Target, cerato-platanin from Trametes: MKLGARFLSTITLFLPAALAVRVSYDELYDNASQDLEALTCADGPNGLETLGYTTLGSLPSFPNVAGAAAVTSFNSPNCGTCWQLTYNGKSINVLAVDHAGDGFVLSLEALDTLTNGQGYTLDVIDAEVQQVQRSQCGL

Starting binder, an antibody Fv: VH: EVQLVESGGGLVQPGGSLRLSCAASGFTLRNNVMHWVRQAPGKGLEWVAATWGIGGYPTYADSVKGRFTISADTSKNTAYLQMNSLRAEDTAVYYCARSLGRRYYPLDYWGQGTLVTVSS VL: DIQMTQSPSSLSASVGDRVTITCRASQSISRQLAWYQQKPGKAPKLLIYSASTLQSGVPSRFSGSRSGTDFTLTISSLQPEDFATYYCQQYYGGFTFGQGTKVEIK

Structure prediction before any mutation:
Amino acid sequence: MKLGARFLSTITLFLPAALAVRVSYDELYDNASQDLEALTCADGPNGLETLGYTTLGSLPSFPNVAGAAAVTSFNSPNCGTCWQLTYNGKSINVLAVDHAGDGFVLSLEALDTLTNGQGYTLDVIDAEVQQVQRSQCGL
Amino acid sequence: EVQLVESGGGLVQPGGSLRLSCAASGFTLRNNVMHWVRQAPGKGLEWVAATWGIGGYPTYADSVKGRFTISADTSKNTAYLQMNSLRAEDTAVYYCARSLGRRYYPLDYWGQGTLVTVSS
Amino acid sequence: DIQMTQSPSSLSASVGDRVTITCRASQSISRQLAWYQQKPGKAPKLLIYSASTLQSGVPSRFSGSRSGTDFTLTISSLQPEDFATYYCQQYYGGFTFGQGTKVEIK
Repeated sequence: MKLGARFLSTITLFLPAALAVRVSYDELYDNASQDLEALTCADGPNGLETLGYTTLGSLPSFPNVAGAAAVTSFNSPNCGTCWQLTYNGKSINVLAVDHAGDGFVLSLEALDTLTNGQGYTLDVIDAEVQQVQRSQCGL
Repeated sequence: EVQLVESGGGLVQPGGSLRLSCAASGFTLRNNVMHWVRQAPGKGLEWVAATWGIGGYPTYADSVKGRFTISADTSKNTAYLQMNSLRAEDTAVYYCARSLGRRYYPLDYWGQGTLVTVSS
Repeated sequence: DIQMTQSPSSLSASVGDRVTITCRASQSISRQLAWYQQKPGKAPKLLIYSASTLQSGVPSRFSGSRSGTDFTLTISSLQPEDFATYYCQQYYGGFTFGQGTKVEIK
């Protein structure tokens, strides 16, 4: 015979668990003069140029900027979102400014900060990731 | 599964116009950048134009600015290249191709091309 | 304006040979370089992107490398299906293709 489950299963208000993702670098994101127009998150209502920024160097979080796989295309709702990456107990926050095929692609300087200067040598790492408030990337 | 099919090529006189279409299947234009790349007979590849599948923001090679217009129609999942004021040097196979998520990114899928011949 | 200088323009090789093709960029393009293969009468096919990352489904005999502004495509042991024309392409600022390298059977 069935028992009526009284309490709802339902709603588990967990914060999302920290995910492990691939994190690499590209020196394109170290270039302060890099025009946002070349990047995914330039245009559209969710674009960074709509907020008045023009180059990577004009962003408050530069050089802590990244391409992110969550930025799928033009006007992605994930443009200008802020992501905390954690590696071996050290964390940085990076602003999503561009598309990436997988995980996150950081400036080399940001990856060096996360890896205590080993970004070039390591080339790619696995890091825990958590979305945080945009204000934590200066927006 | 992903396919791009070009159409609309043909023979046209100098100064004439032609409209190419690129019908996409297996993905939606909405999330992609659509490109045209051409190849003159026996020659290399030359990028022509790009646009976001939604929202536009087209860009062009200097050789075609003011003469060609790229566009996309998400309701038909089709990209277009309107070619005006055609010249003999525009004779080529025209490929459509796509890049994911970024205007200038690797072109991971290509159509089989459509031939445009500009001659008297 | 970023120029891509590809060399050689053609080469002859035998099945099993190691083949090396180079592209030089006129300025820094970071890792923003792709390699394509084109067989006669066919569209180009993406082989490598980000200078060294193999596209899904591409055999491991293909590899790419970077030294500054010099980029190399290597085929470690040439197969009959590898006779084609190869193009590099920068995507750092707009698109520019190299002029191509035709790989022919000896």

Binder residues carry the prefix H: or L: for the heavy or light chain, and target residues carry none. Numbering is sequential along each chain. All structures and binding outcomes here are computed predictions, and none has been measured.

The site consists mostly of loops, with acidic groups (D26, E27, E37, D98, D123) among side chains that offer packing surface (Y25, L28, F74, H99). At the start, the heavy chain covers T40, S73, F74, D98 and H99, while the light chain covers Y25 through L28 and reaches D123. Each trial alters the incumbent, the best design so far.

## Trial 1: H:N31E + H:I54V + H:R102Q

H:N31 in CDR-H1 hydrogen-bonds to S73, H:I54 in CDR-H2 grazes F74, and H:R102 in CDR-H3 forms a salt bridge with D98. The predicted call is that these replacements greatly reduce binding, so the starting design stays.

The variant has no reliable pose from which to read contacts. Losing the charge opposite D98 is a plausible cause, although the other replacements may contribute.

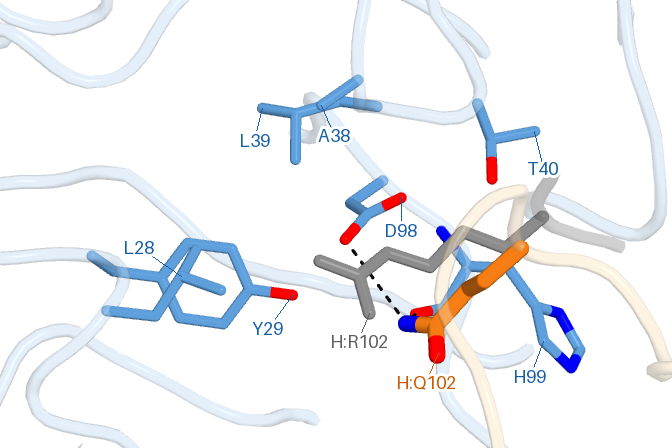
H:R102Q near L39, T40 and D98, with the old side chain gray, the new one orange and target residues blue. The close-ups each come from a single predicted structure, whose polar contacts are dashed; the discussion ignores those that don't recur across predictions.

## Trial 2: H:N31D + H:L100I

H:N31 rests against S73 and hydrogen-bonds to it, while H:L100 in CDR-H3 only brushes H99. This variant is predicted to be a stronger binder than the incumbent, and takes its place.

The aspartate keeps only a faint contact with S73, and the isoleucine meets H99 as lightly as leucine does. The contacts do not explain the gain.

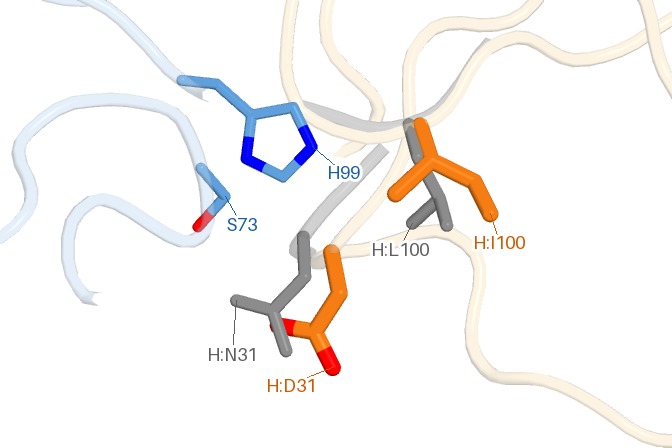
H:N31D + H:L100I with S73 and H99.

## Trial 3: L:S30Y

L:S30 in CDR-L1 hydrogen-bonds to D26 and lies against E27 and L28. Relative to the incumbent, the replacement is predicted to favor complex formation, and it is kept.

Tyrosine gives up the hydrogen bond but still covers E27 and L28, where its broad ring probably buries more surface than serine can. Elsewhere, L:R31 gains packing and a backbone hydrogen bond with D26, and H:I100 settles against H99. H:Y57 leaves D43 and F74, and H:R103 loses its salt bridge to D43. The gain belongs to this one replacement, though its effects spread across both chains.

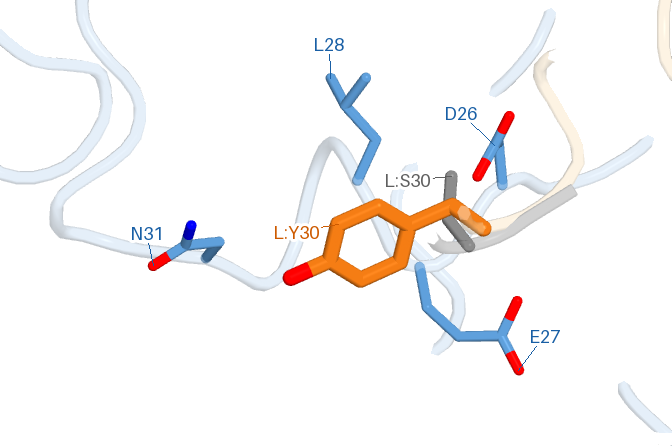
L:S30Y beside D26, E27 and L28.

## Trial 4: H:G101Q + L:Y49W

H:G101 in CDR-H3 lightly contacts T40, S73 and F74, and the framework residue L:Y49 rests on the target's own G101. Per the model, the pair probably lowers affinity sharply, and it is discarded.

No dependable pose emerges. Both replacements add bulk at the interface, which may disturb the fit, but their effects cannot be separated.

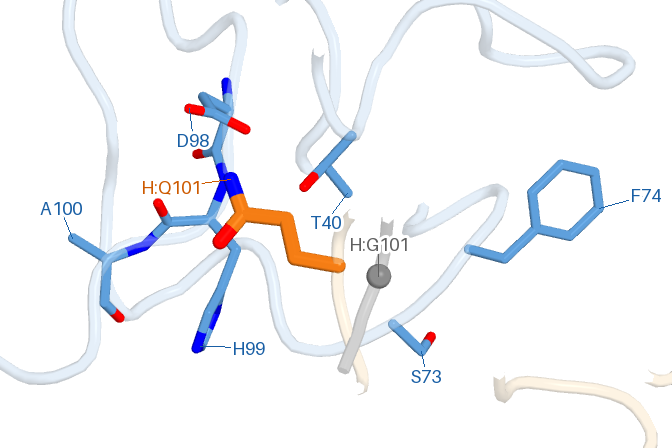
H:G101Q laid onto the incumbent's pose, near T40, S73 and F74.

## Trial 5: H:I100V + H:Y105W + L:Y30R + L:R31P

H:I100 and H:Y105, both in CDR-H3, lie against H99. L:Y30 covers E27 and L28, while L:R31 hydrogen-bonds to Y25 and D26 and pairs with D123. With these replacements, the modelled association deteriorates severely, and the incumbent stands.

The new contacts are uncertain. Proline is a natural suspect, since it removes both the charge facing D123 and a backbone NH, but the loss of the L:Y30 ring or the changes around H99 could also matter.

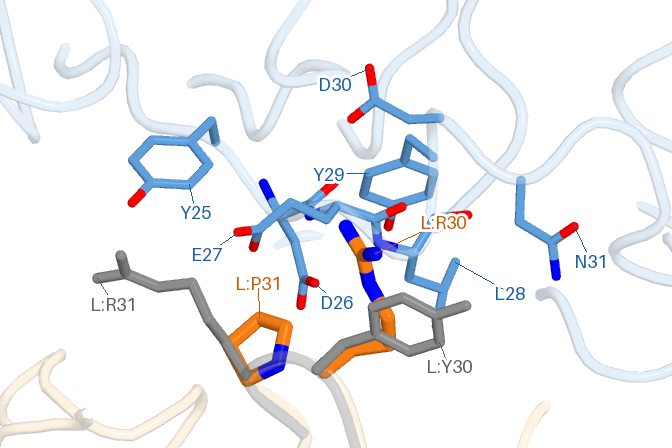
L:Y30R + L:R31P laid onto the incumbent's pose, beside Y25, D26, E27 and L28.

## Trial 6: H:R30K + H:V33A + L:I29V

H:R30 and H:V33 sit in CDR-H1 and L:I29 in CDR-L1, none in lasting contact with the target. Against the incumbent, the replacements are predicted to make a better binder, and all are carried forward.

The new residues make no consistent contact either, so the interface offers no explanation. Smaller side chains might let the loops settle more favorably, but that is conjecture.

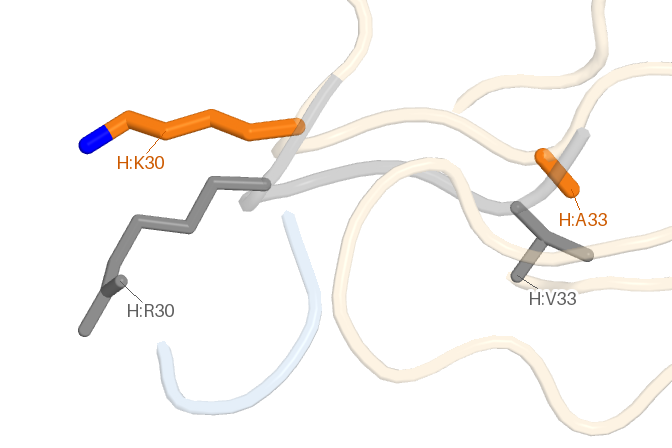
H:R30K + H:V33A, with no target residue near enough to be drawn.

## Trial 7: H:G101T + H:R102A + L:Y49W

In this incumbent, the backbone of H:G101 hydrogen-bonds to T40. H:R102 lies along L39 and T40 and pairs with D98, and L:Y49 meets target G101. The prediction is a large reduction in binding, so nothing is kept.

The complex cannot be placed with confidence. Alanine lacks both the reach and the charge of arginine, and a cost there would agree with trial 1. However, this variant also shares L:Y49W and the loss of glycine with trial 4.

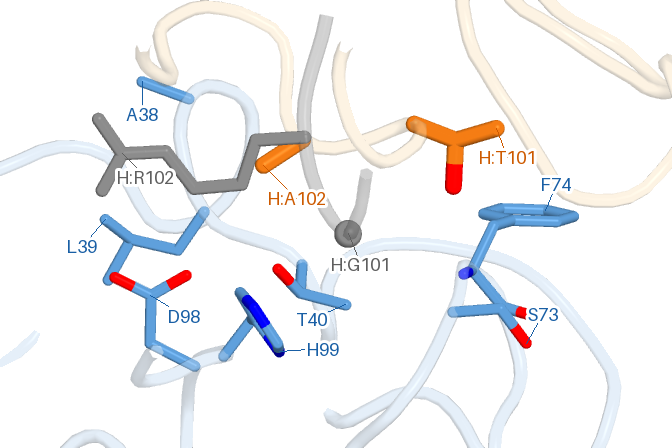
H:G101T + H:R102A laid onto the incumbent's pose, near L39, T40 and D98.

## Trial 8: H:I100W + L:S52D

H:I100 presses against H99, and L:S52 in CDR-L2 just reaches D123. The variant is expected to be a much weaker binder than the incumbent, and is set aside.

Without a trustworthy pose, the reasons are inferences. Tryptophan may be too large for a place that accepts leucine and isoleucine, and aspartate may be repelled by D123.

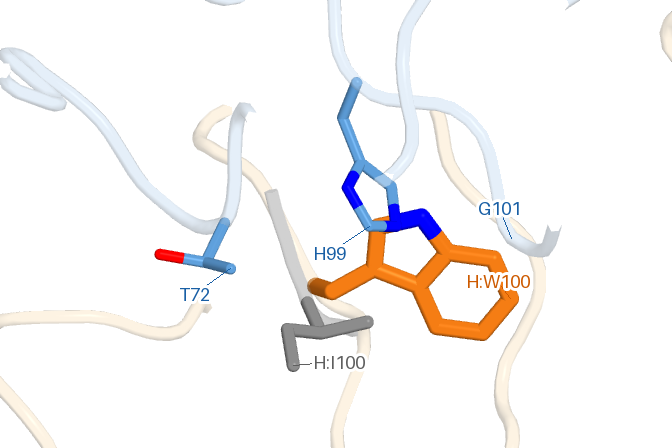
H:I100W laid onto the incumbent's pose, near target T72, H99 and G101.

## Trial 9: H:Y105L + L:Q32K

H:Y105 leans on H99 and hydrogen-bonds to the backbone of target G101. L:Q32 in CDR-L1 hydrogen-bonds to D26 and contacts L28. Relative to the incumbent, the pair is computed to disfavor complex formation strongly, and it is dropped.

The pose is unresolved. Leucine offers neither the ring nor the hydroxyl of tyrosine. Lysine might seem suited to the acidic D26, yet it may not reproduce the hydrogen-bond geometry of glutamine. Either change could be responsible.

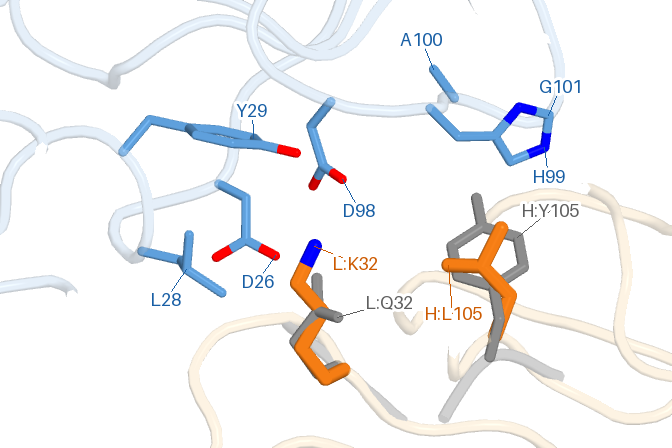
H:Y105L + L:Q32K laid onto the incumbent's pose, with target D26, L28, H99 and G101.

## Trial 10: H:Y105I + L:Y49P + L:Y92N

H:Y105 engages H99 and target G101, which L:Y49 also touches. L:Y92 in CDR-L3 lies on L28 and hydrogen-bonds to Q34. Per the model, these replacements probably lower affinity by a wide margin, and the incumbent remains.

No credible arrangement is found. Removing the rings likely strips packing from separate parts of the site, and proline may also distort the framework strand leading into CDR-L2.

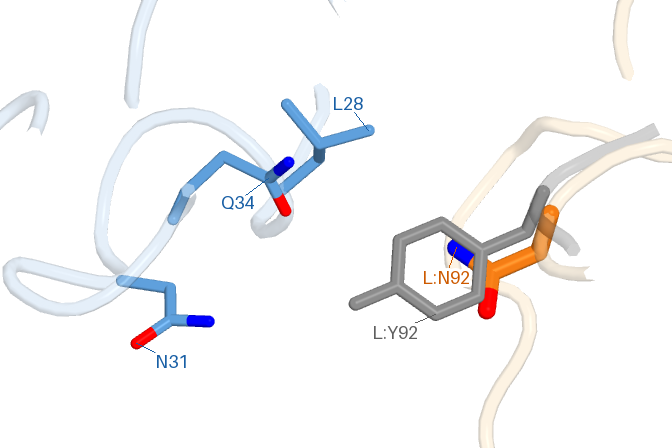
L:Y92N laid onto the incumbent's pose, beside target L28, N31 and Q34.

## Trial 11: H:W52V + H:G101N + H:Y105H + L:T53Q

H:W52 in CDR-H2 contacts F74, H:G101 bonds to T40 through its backbone, and H:Y105 engages H99 and target G101. L:T53 in CDR-L2 rests against R22 and hydrogen-bonds to it. With these replacements, the predicted association deteriorates greatly, and none is retained.

No firm pose shows which change matters. Every variant that replaces H:Y105 has fared much worse, which suggests a role for the tyrosine, but each carries other replacements too.

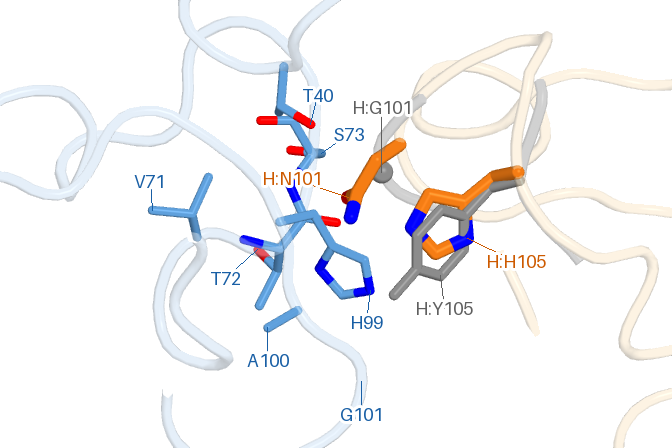
H:G101N + H:Y105H laid onto the incumbent's pose, near T40, S73 and H99.

## Trial 12: L:Y30K + L:S52D

L:Y30 covers E27 and L28, and L:S52 sits at the edge of D123. Against the incumbent, the pair is predicted to leave a far poorer binder, and it is rejected.

The new contacts cannot be assigned. Lysine here, like arginine in trial 5, may not make up for the ring, despite the nearby charge of E27. Alternatively, L:S52D may account for the losses both here and in trial 8.

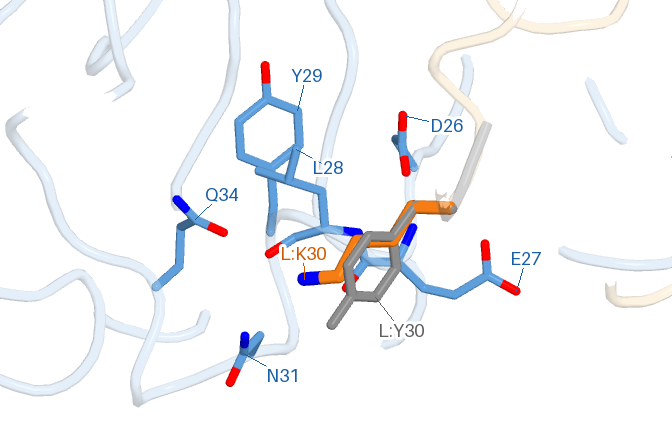
L:Y30K laid onto the incumbent's pose, beside D26, E27 and L28.

## Trial 13: H:W52I + H:P58T + L:R31K + L:G93K

H:W52 contacts F74. L:R31 lies along Y25 and D26, hydrogen-bonds to both and pairs with D123. H:P58 in CDR-H2 and L:G93 in CDR-L3 have no regular target partner. The predicted call is enhanced binding, and the variant becomes the incumbent.

Isoleucine still meets F74. Lysine loses the hydrogen bond to the Y25 side chain but preserves the packing, the bonds to the Y25 backbone and to D26, and the salt bridge. H:T58 and L:K93 form no lasting contacts. Elsewhere, H:D31 gains a backbone-to-backbone hydrogen bond with F74, H:I54 reaches N75, and H:R103 recovers the E37 salt bridge seen at the start. A smaller residue at H:52 may let the heavy-chain loops approach more closely, though no variant isolates that effect.

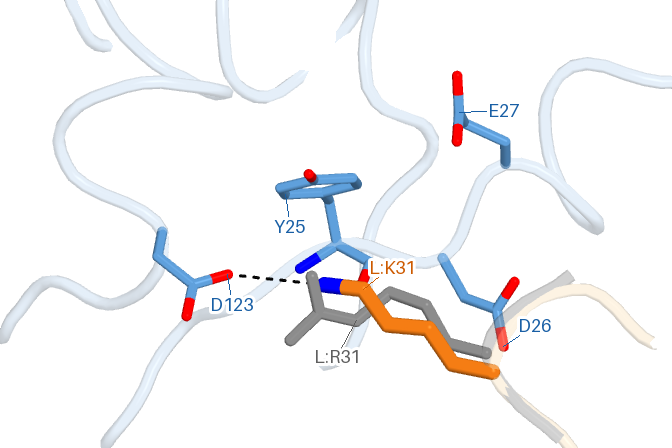
L:R31K with Y25, D26, E27 and D123.

## Trial 14: H:Y57W + H:I100Q + H:G101H

H:Y57 in CDR-H2 has no persistent contact, H:I100 rests on H99, and H:G101 skims S73 and F74. The variant is predicted to be a weaker binder than the incumbent, and is not adopted.

Histidine contacts T72 and H99 and hydrogen-bonds to both, while its backbone bonds to T40. H:R103 also pairs with D43. However, H:Q100 lets go of H99, H:D31 loses its hold on S73 and F74, and H:I54 leaves N75. H:W57 finds no partner. A side chain can thus fit at H:101, but the new contacts apparently do not repay those lost.

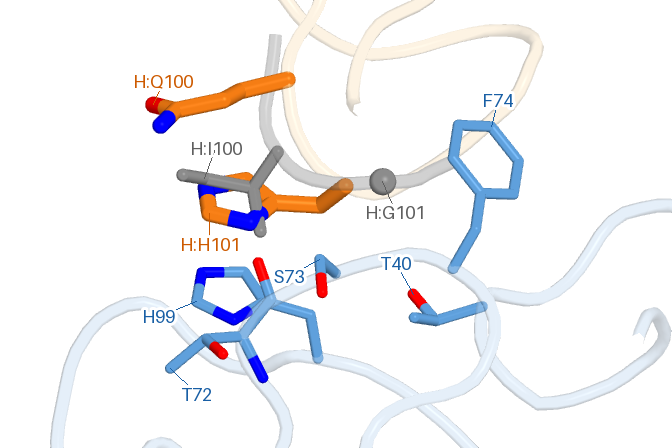
H:I100Q + H:G101H among T40, T72, S73, F74 and H99.

## The resulting design

The overall best design carries the replacements of trials 2, 3, 6 and 13. Its interface is modelled with confidence, and it is predicted to bind far better than the start.

Its sequence: VH: EVQLVESGGGLVQPGGSLRLSCAASGFTLKDNAMHWVRQAPGKGLEWVAATIGIGGYTTYADSVKGRFTISADTSKNTAYLQMNSLRAEDTAVYYCARSIGRRYYPLDYWGQGTLVTVSS VL: DIQMTQSPSSLSASVGDRVTITCRASQSVYKQLAWYQQKPGKAPKLLIYSASTLQSGVPSRFSGSRSGTDFTLTISSLQPEDFATYYCQQYYKGFTFGQGTKVEIK

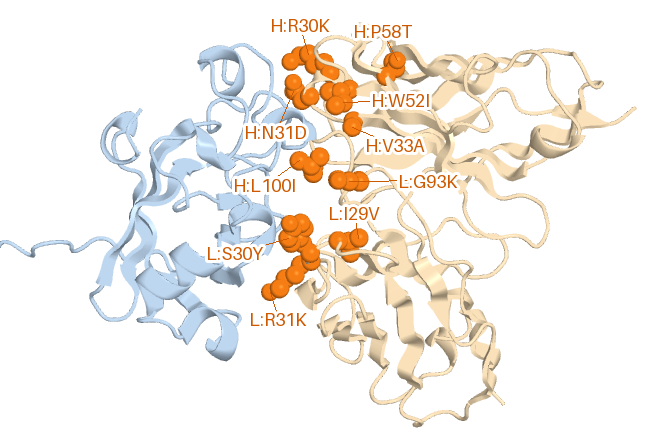
The whole final complex, with the target pale blue, the binder pale orange and side chains that differ from the start as orange spheres.

## What the target wants

On the light chain, the predictions favor tyrosine at L:30 over E27 and L28, the only preference established by a lone replacement. They also favor designs with lysine or arginine at L:31 facing D123, and glutamine at L:32 bonding to D26. The rings of L:Y92 and L:Y49 cover L28 and target G101, L:T53 bonds to R22, and L:R66 pairs with E27.

On the heavy chain, the favored design pairs arginines at H:102 and H:103 with D98 and E37. It meets H99 with a medium aliphatic residue at H:100 and tyrosine at H:105, and keeps glycine at H:101. Isoleucines at H:52 and H:54 lie against F74, which also bonds to the backbone of H:D31.

The predictions disfavor variants that remove the charge at H:102, replace the interface tyrosines, enlarge H:101, put tryptophan or glutamine at H:100, place aspartate at L:52, or introduce proline at L:31 or L:49. Each of these warnings rests on combined replacements, so the cost of any one change remains an inference.